The target is RNA pyrophosphohydrolase: MIDTDGYRPNVGIIICNKLGQVLWAKRYGQHSWQFPQGGIKSGETPEQAMYRELYEEVGLKADHVKILASTRYWLRYKLPKRLIRWDSPEPICIGQKQRWFLLQLIADDEQITFDACGHPEFDDWRWVTYWYPVRQVVQFKCEVYRKALKEFSTPTFALMKSNSEKKREKRYRRTPNYKKNT

The starting nanobody, numbered sequentially along its chain, is: QVQLQESGGGLVQAGESLRLSCAASGGTISKYNTGWFRQAPGKEREFVASIDPEDGSTYAMDFVKGRFTISRDNSKNTLYLQMNSLKPEDTAVYYCAALDIFSDKFGPESIEYWGQGTQVTVSS

Backbone model:
């Protein structure tokens, strides 16, 4: 539902690993890549919408992830003016407002699937460096991505420090098939 | 509301070409994520190709790569699919589709507007 200021409510999902990399997903049938995101349905909280979209888009259930942070306030982006449908009934939709969630993936990468609901939203994924998405996302979403990643940098850095400390403690007993930390 | 009408389907022999058209009314097609889907008998509707409303970049699935080209003519409010080197496997009903620019999901359940479909039949 479009609010009185012309924004649709939405959630964004940033999934990170212990290396501070973030999951970057390719839109089904398109060249463009993005973070998972989706609309908040009537009667849903932002967290409920986040878990529903997490499962629908990347096949992950609540016990596959750990919430590290979420944004307290809406982050808004506007469409370019040429894409706004000014001839629509009021209120005119001019953009989206998003609540963002930072999740740590705590299951194996093999749990990521796009066919959980039979109609995939993505068709590929990869780990990318933390700031890479700001440079790659479509221009009108860039500032929202930058703000979310800036807010989430502290908890992500803390996760990376903890992981580095565990690796130093275990370096004397390295195994050849050590579980991949991606 | 946007209404989509496909045309240009028909019966052709393998190796021939067809050009599908999708005329839009009741809205401006360049303000939507748009593309083509197809549905073979007894199969689910599958994505074929899309064109981005922001920068006009195009994408086609690997099974049609190099053979099908999507394009848009904003002055005619029309989406096209140029289908070259047709194979019997390309036999299907072809649908044009539009969804809200905010949707990042170009899957069948996320489509806001469907066309009626046009039959393409490729004989061996």
């Amino acid at each position: 539902m479009i609010d009185t200021d012309g924004y649709r409510p939405n959630v964004g999902i940033i999934i990170c690993n212990k290396l501070g990399q973030v999951l970057w997903a390719k839109r089904y049938g398109q060249h463009s890549w993005q973070f998972p995101q989706g609309g908040i349905k009537s009667g849903e909280t932002p967290e409920q919408a986040m878990y529903r979209e997490l499962y629908e888009e990347v096949g992950l259930k609540a016990d596959h992830v750990k919430i590290l942070a979420s944004t307290r306030y809406w982050l808004r982006y506007k469409l370019p003016k040429r894409l706004i449908r000014w001839d629509s009934p009021e209120p005119i939709c001019i953009g989206q407002k998003q609540r963002w969630f930072l999740l740590q993936l705590i299951a194996d990468d093999e749990q990521i699937t796009f066919d959980a609901c039979g109609h995939p939203e993505f068709d590929d994924w990869r780990w990318v460096t933390y700031w890479y998405p700001v440079r790659q996302v479509v221009q009108f979403k860039c500032e929202v991505y930058r703000k979310a990643l800036k807010e989430f940098s502290t908890p992500t850095f803390a996760l990376m420090k903890s992981n580095s400390e565990k690796k130093r403690e275990k370096r004397y007993r390295r195994t050849p098939n050590y579980k991949k930390n991606t | 509301q946007v209404q989509l009408q496909e045309s240009g389907g028909g019966l052709v022999q393998a190796g021939e070409s067809l050009r599908l058209s999708c005329a839009a009314s009741g809205g401006t097609i360049s303000k939507y994520n748009t593309g083509w889907f197809r549905q073979a008998p007894g199969k689910e509707r599958e994505f074929v190709a899309s064109i981005d409303p922001e920068d006009g970049s195009t994408y086609a699935m690997d099974f049609v790569k190099g053979r099908f080209t999507i394009s848009r003519d904003n002055s005619k409010n029309t989406l096209y699919l140029q289908m070259n080197s047709l194979k019997p496997e390309d036999t299907a009903v072809y649908y044009c589709a539009a969804l809200d620019i905010f949707s990042d999901k170009f899957g069948p359940e996320s489509i806001e507007y469907w066309g009626q479909g046009t039959q393409v039949t490729v004989s061996s």

All structures and binding effects here are computed estimates, and none has been tested by experiment.

Is S50N/D55G beneficial, detrimental or neutral? Both swaps are in the nanobody's CDR2, and the old residues have no known partners because the starting design cannot be placed on the target with confidence. The prediction is detrimental. This candidate has no reliable placement either, so the start remains the working design.

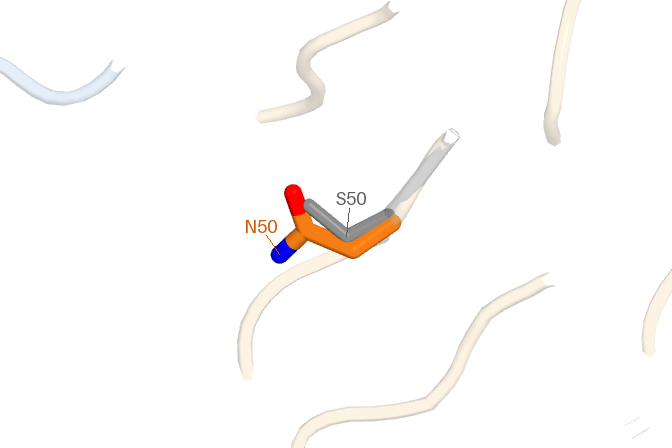
S50N, with the old binder laid onto the new pose and no target residue near enough to draw; close-ups show old side chains in gray, new ones in orange and target residues in blue. Here and below, any dashes link polar atoms that lie close in one sampled model; the text goes by what most predictions agree on, which may be fewer bonds.

I101Q, which trades a hydrophobic CDR3 residue with no established contacts for a polar amide: keep or toss? Toss, as predicted binding worsens. The pose stays uncertain, so no particular contact can be blamed.

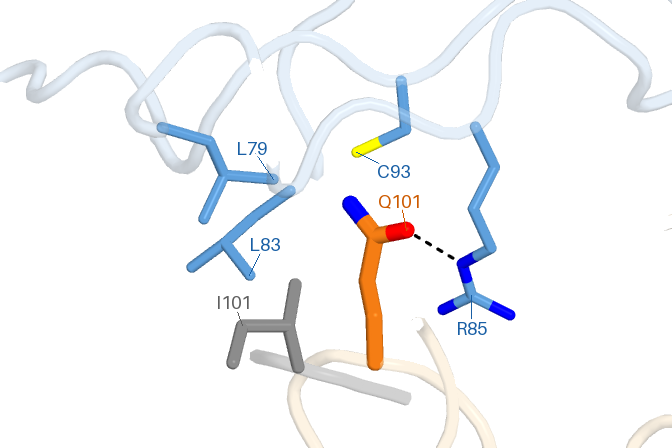
I101Q, with target residues L79, L83, R85 and C93.

Is S50A/I101R worth pursuing? It removes a hydroxyl from CDR2 and puts a positive charge in CDR3, at positions whose partners are still unknown. No, it is predicted to bind worse. No convincing pose emerges, and the two effects cannot be separated.

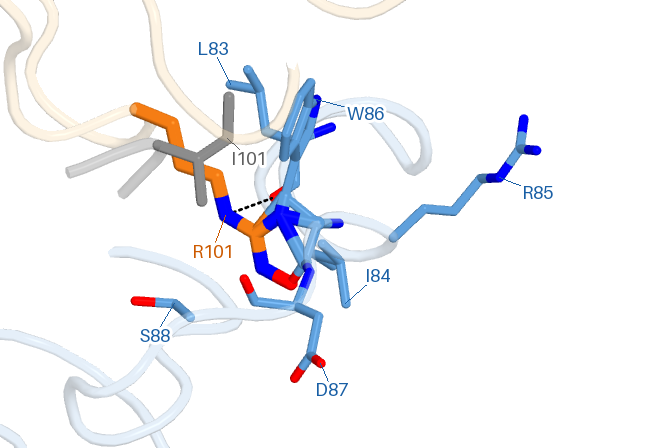
I101R by target residues L83 through S88, with the old binder laid onto the new pose.

Does S50E/Y59W improve binding, or is it a liability? The still unplaced CDR2 gains an acid and a larger aromatic ring. It is a predicted liability, and the uncertain structure offers no explanation. None of the candidates that replace the binder's S50 has helped, though each carried a second swap.

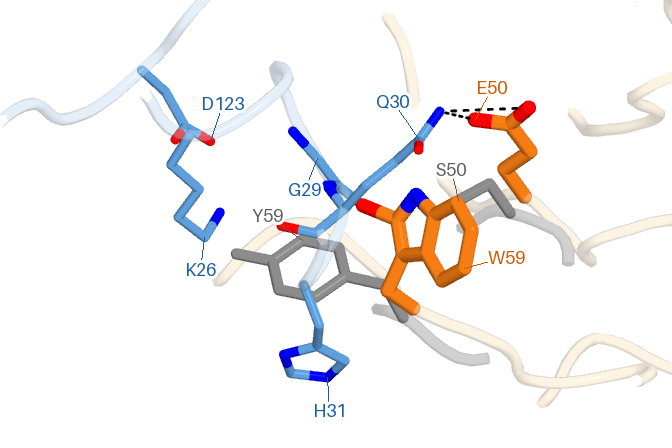
Y59W and S50E, with target residues K26, G29, Q30, H31 and D123.

Is the effect of E54D/F106V on affinity positive, negative or null? It shortens a CDR2 acid and replaces a CDR3 ring with a small branched side chain, neither at a known contact. Negative, by prediction. The candidate still lacks a trustworthy pose and is dropped.

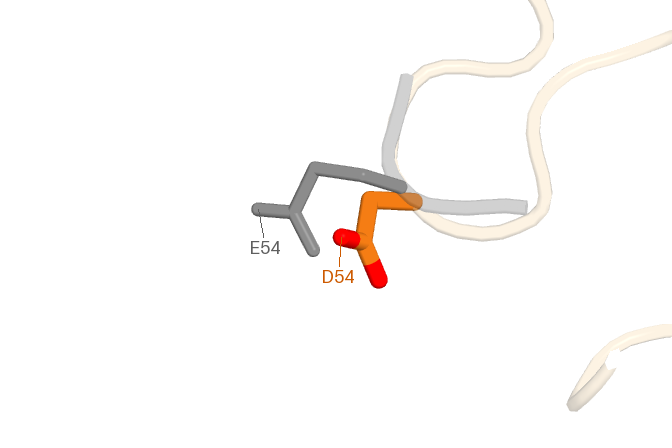
E54D, with the old binder laid onto the new pose and no target residue within drawing range.

What is the net effect of G107R, which puts a long, charged side chain on a CDR3 glycine with no assigned partner? Essentially none is predicted. The nanobody is no easier to place, and the working design keeps its glycine.

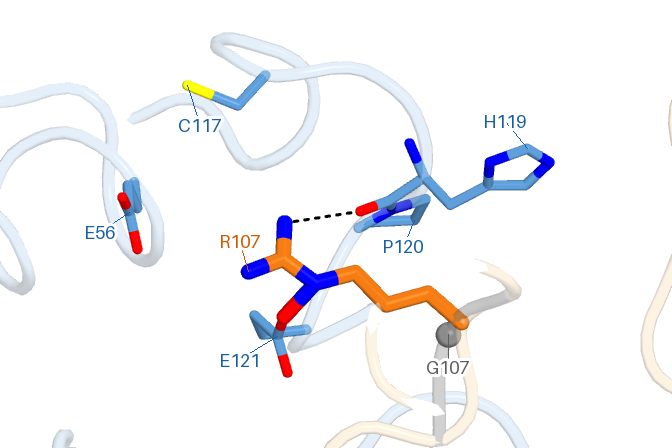
G107R, with target residues E56, C117, H119, P120 and E121.

Which label fits Y32W/I101M: beneficial, detrimental or neutral? It enlarges a CDR1 ring and makes a CDR3 hydrophobe more flexible, with no contacts to go on for either. Detrimental, in the model. Staying hydrophobic at binder position 101 is not enough in this pairing, and the unresolved pose cannot say why.

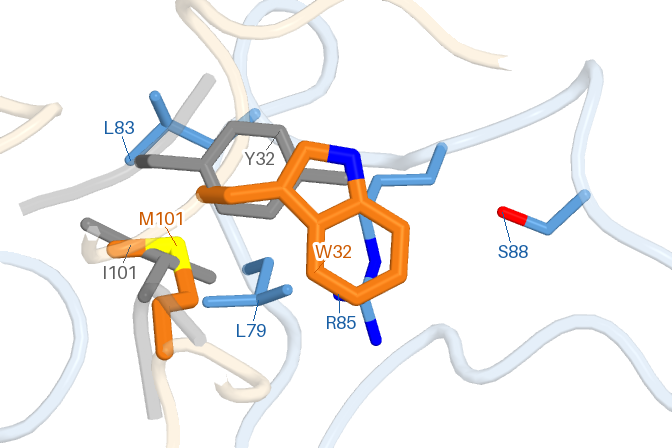
I101M and Y32W, with target residues L79, L83, R85 and S88.

Keep or toss E54D/I101Q, which combines two earlier swaps at CDR2 and CDR3 positions still without known partners? Toss, since expected binding falls. Again there is no dependable pose. Every candidate lacking the binder's I101 has fared worse, which suggests that isoleucine suits the position, although only I101Q was tried alone.

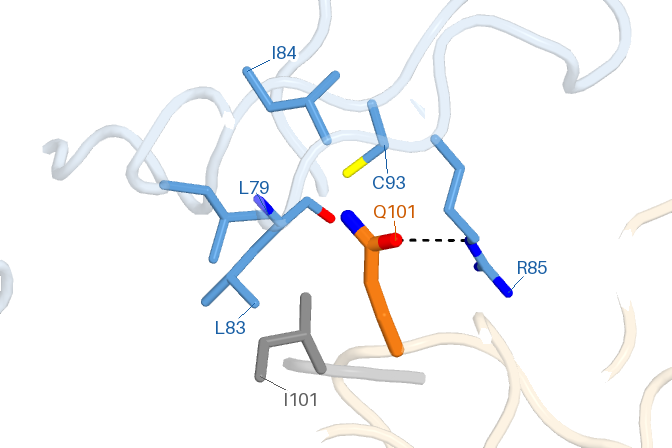
I101Q, with target residues L79, L83, I84, R85 and C93.

Is F102E/P108Q worth pursuing? It turns two nonpolar CDR3 residues, neither with established contacts, into polar ones. No, computed binding is weaker. The placement remains too doubtful to supply a reason.

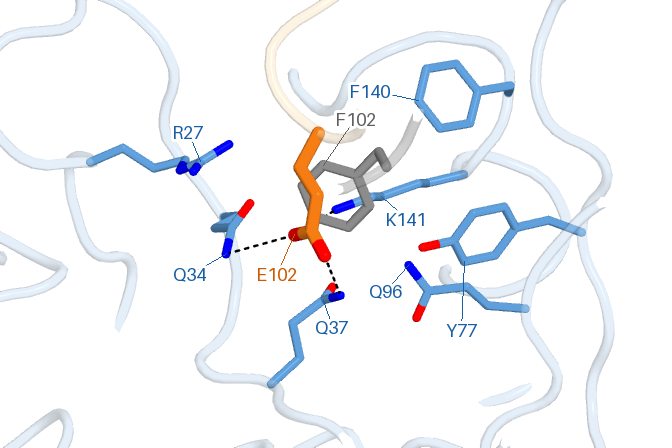
F102E among target residues including R27, Y77, Q96 and F140, with the old binder laid onto the new pose.

Is P53A/D104N an improvement or a liability? It takes a rigid proline out of CDR2 and a negative charge out of CDR3, both with unknown partners. It improves predicted binding and becomes the working design.

There is now a credible pose. The binder's A53 makes a backbone hydrogen bond to the target's R82, while the binder's N104 hydrogen-bonds to the target's E121 and rests against it. Losing the proline may let CDR2 settle, and an amide may sit more easily beside a glutamate, but this candidate cannot apportion the credit.

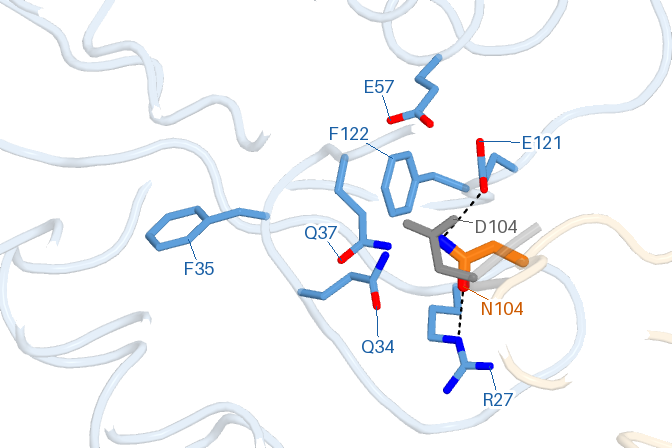
D104N, with target residues including R27, Q34, Q37, E57 and E121.

Is the effect of T28I/D100E positive, negative or null? The binder's T28, in CDR1, only grazes the target's D87, whereas its D100, in CDR3, forms salt bridges with the target's R8 and R85. Strongly negative, by prediction, and the pose becomes unreliable again.

Glutamate keeps the charge but adds a carbon, which could push the carboxylate out of register with the two arginines. That is the likelier cause, though the isoleucine cannot be cleared.

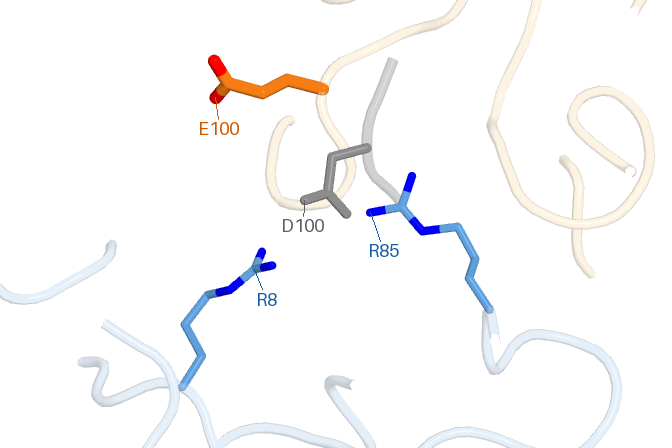
D100E by target residues R8 and R85, with the variant laid onto the earlier design's pose.

What does F102G/G107P do to binding overall? In CDR3, F102 lies against the target's R8, L79, C93, G95 and Q96, and G107 just brushes the target's H119. A large net loss is predicted, and the candidate can no longer be placed with confidence.

Removing the ring probably leaves a hole in the interface, while proline may force the loop into a different shape. Either could be responsible.

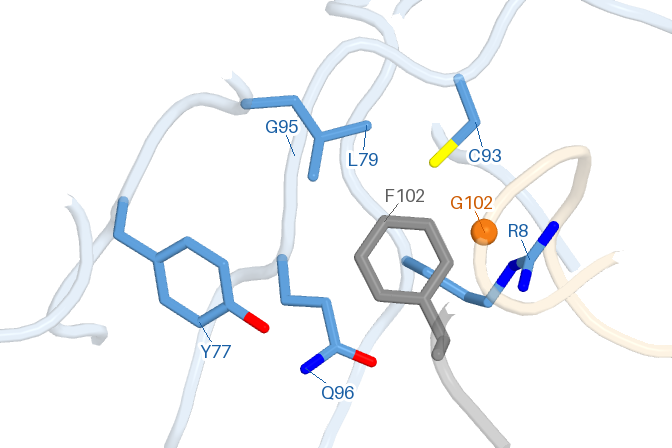
F102G by target residues R8, Y77, L79, C93, G95 and Q96, with the variant laid onto the earlier design's pose.

Would you call E54Y/K105R beneficial, detrimental or neutral? The binder's E54 has a salt bridge to the target's R27, a backbone hydrogen bond to R82 and a contact with F140. The binder's K105 leans on the target's E121. The model says beneficial, and both swaps enter the working design.

Y54 gives up the salt bridge but keeps the backbone bond, and it nestles against the target's P80, L83, V138 and F140. An aromatic ring plausibly suits that hydrophobic patch better than an acid does. Meanwhile, R105 forms salt bridges with the target's E53, E57 and E121, so either swap could be contributing.

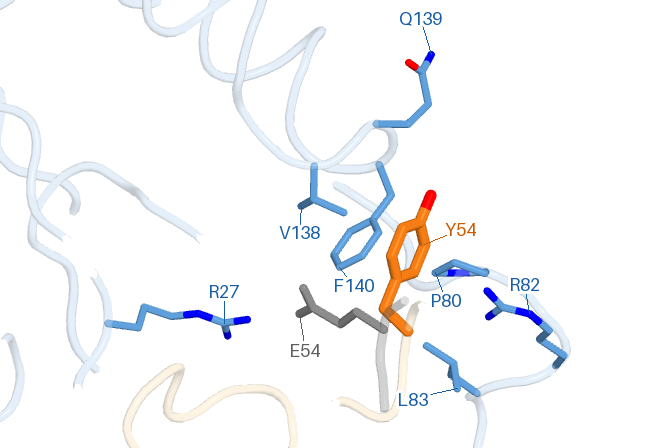
E54Y, with target residues including R27, P80, R82, L83, V138 and F140.

F102L: keep or toss? At this stage the binder's phenylalanine touches the target's R8, Y77, L79, C93, G95 and Q96. Keep, as predicted binding improves, and leucine joins the working design.

L102 touches only Y77, L79 and Q96 of that group, and the binder's D52 loses a salt bridge to the target's R27. The contacts therefore don't explain the gain. Perhaps leucine fits more comfortably while retaining the hydrophobic bulk that glycine and glutamate lack.

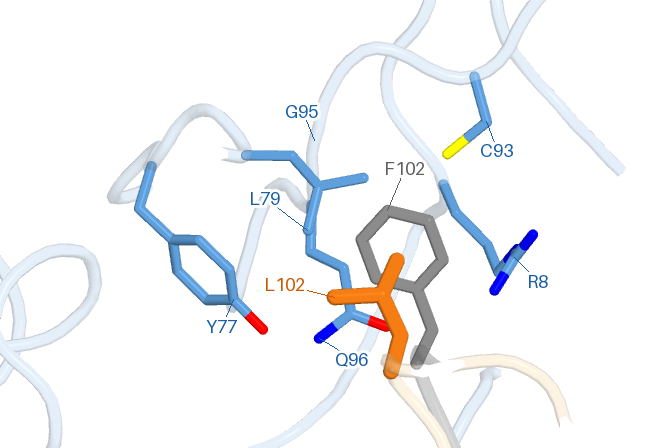
F102L, with target residues R8, Y77, L79, C93, G95 and Q96.

Is N104D, a return to the original aspartate, worth pursuing? The binder's N104 now hydrogen-bonds to the target's Q34, E57 and the backbone of Q37, and also sits against Q37. Not for binding, which is predicted to stay about the same, so asparagine remains.

D104 hydrogen-bonds to the target's Q34 and Q37 and still packs against Q37, but brings a like charge near E57. Those bonds may offset the repulsion. This tolerance hints that P53A mattered more in the earlier pair, although the surroundings have since changed.

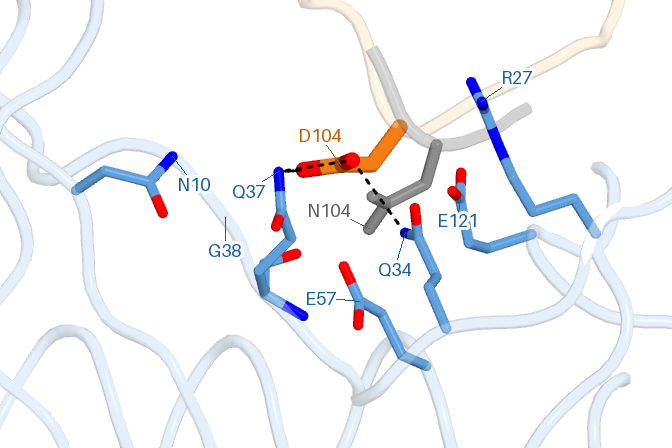
N104D, with target residues including R27, Q34, Q37 and E57.

Does R105K help binding or hurt it? In the current model, the binder's R105 lies against the target's E121 and forms a salt bridge with it. Neither, as the predicted effect is neutral, and arginine stays in the working design.

K105 still leans on E121 but pairs its charge with the target's E56, and the binder's N104 loses its bond to the backbone of the target's Q37. This acidic patch seems to accept either basic residue, which points to Y54 as the main source of the gain from E54Y/K105R.

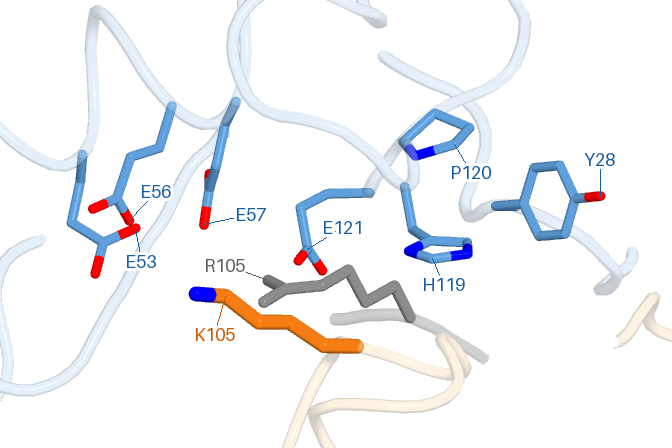
R105K, with target residues including E53, E56, E57 and E121.

Is the effect of R105K/F106W on affinity positive, negative or null? The binder's R105 is paired with the target's E121, and its neighbor F106 only skims the target's Y28, Q30 and H119. Positive, by prediction, and both swaps are carried forward.

W106 packs against the target's Y28, while K105 forms a salt bridge with the target's E53 and still touches E121. The binder's N104 gains contact with the target's R27 and loses its bond to the Q37 backbone. Since R105K alone was neutral, tryptophan probably deserves the credit, its broader ring turning a glancing contact into real packing.

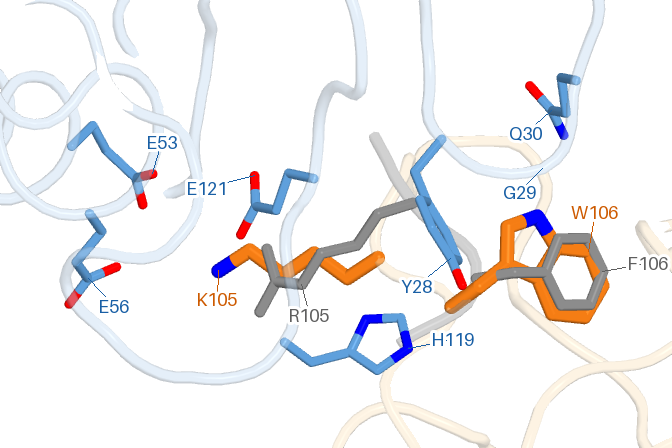
R105K and F106W, with target residues including Y28, Q30, E53, H119 and E121.

That candidate is the best overall, with a confidently modeled interface and far better predicted binding than the start. It carries P53A/E54Y/F102L/D104N/F106W, with position 105 back to lysine.

Its sequence is: QVQLQESGGGLVQAGESLRLSCAASGGTISKYNTGWFRQAPGKEREFVASIDAYDGSTYAMDFVKGRFTISRDNSKNTLYLQMNSLKPEDTAVYYCAALDILSNKWGPESIEYWGQGTQVTVSS

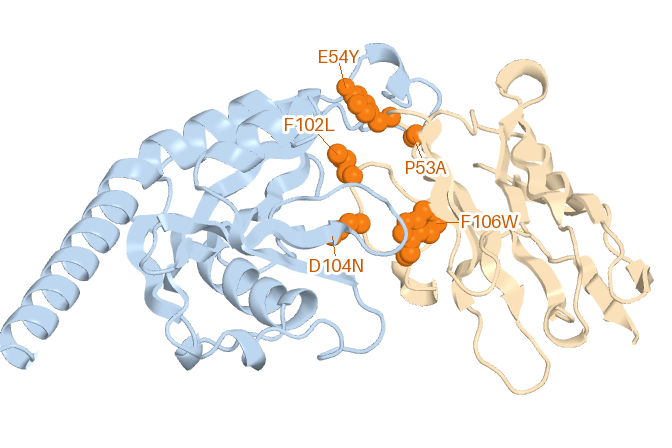
The final complex, with the target in pale blue, the binder in pale orange and side chains that differ from the start as orange spheres.

For this target, the predictions favor well-fitted hydrophobic side chains in CDR2 and CDR3. The binder's Y54 covers the target's P80, L83, V138 and F140, and its I101 lies against L79 and L83. Leucine is preferred to phenylalanine at binder position 102, where the final model has it meeting the target's R8, Y77, L79 and Q96. Tryptophan at 106 packs on the target's Y28, as do the framework residues F47 and M61.

Around that packing, the models favor complementary charges: the binder's D100 faces the target's R8, its E112 faces R85, and lysine or arginine at 105 faces the glutamates around E53 and E121. Binder position 104 takes asparagine or aspartate, and alanine looks preferable to proline at 53.

The predictions argue against replacing the binder's I101 or S50, though that evidence comes from uncertain poses and mostly paired swaps. The steepest predicted losses come from lengthening D100 alongside T28I, and from stripping the side chain at 102 while putting proline at 107.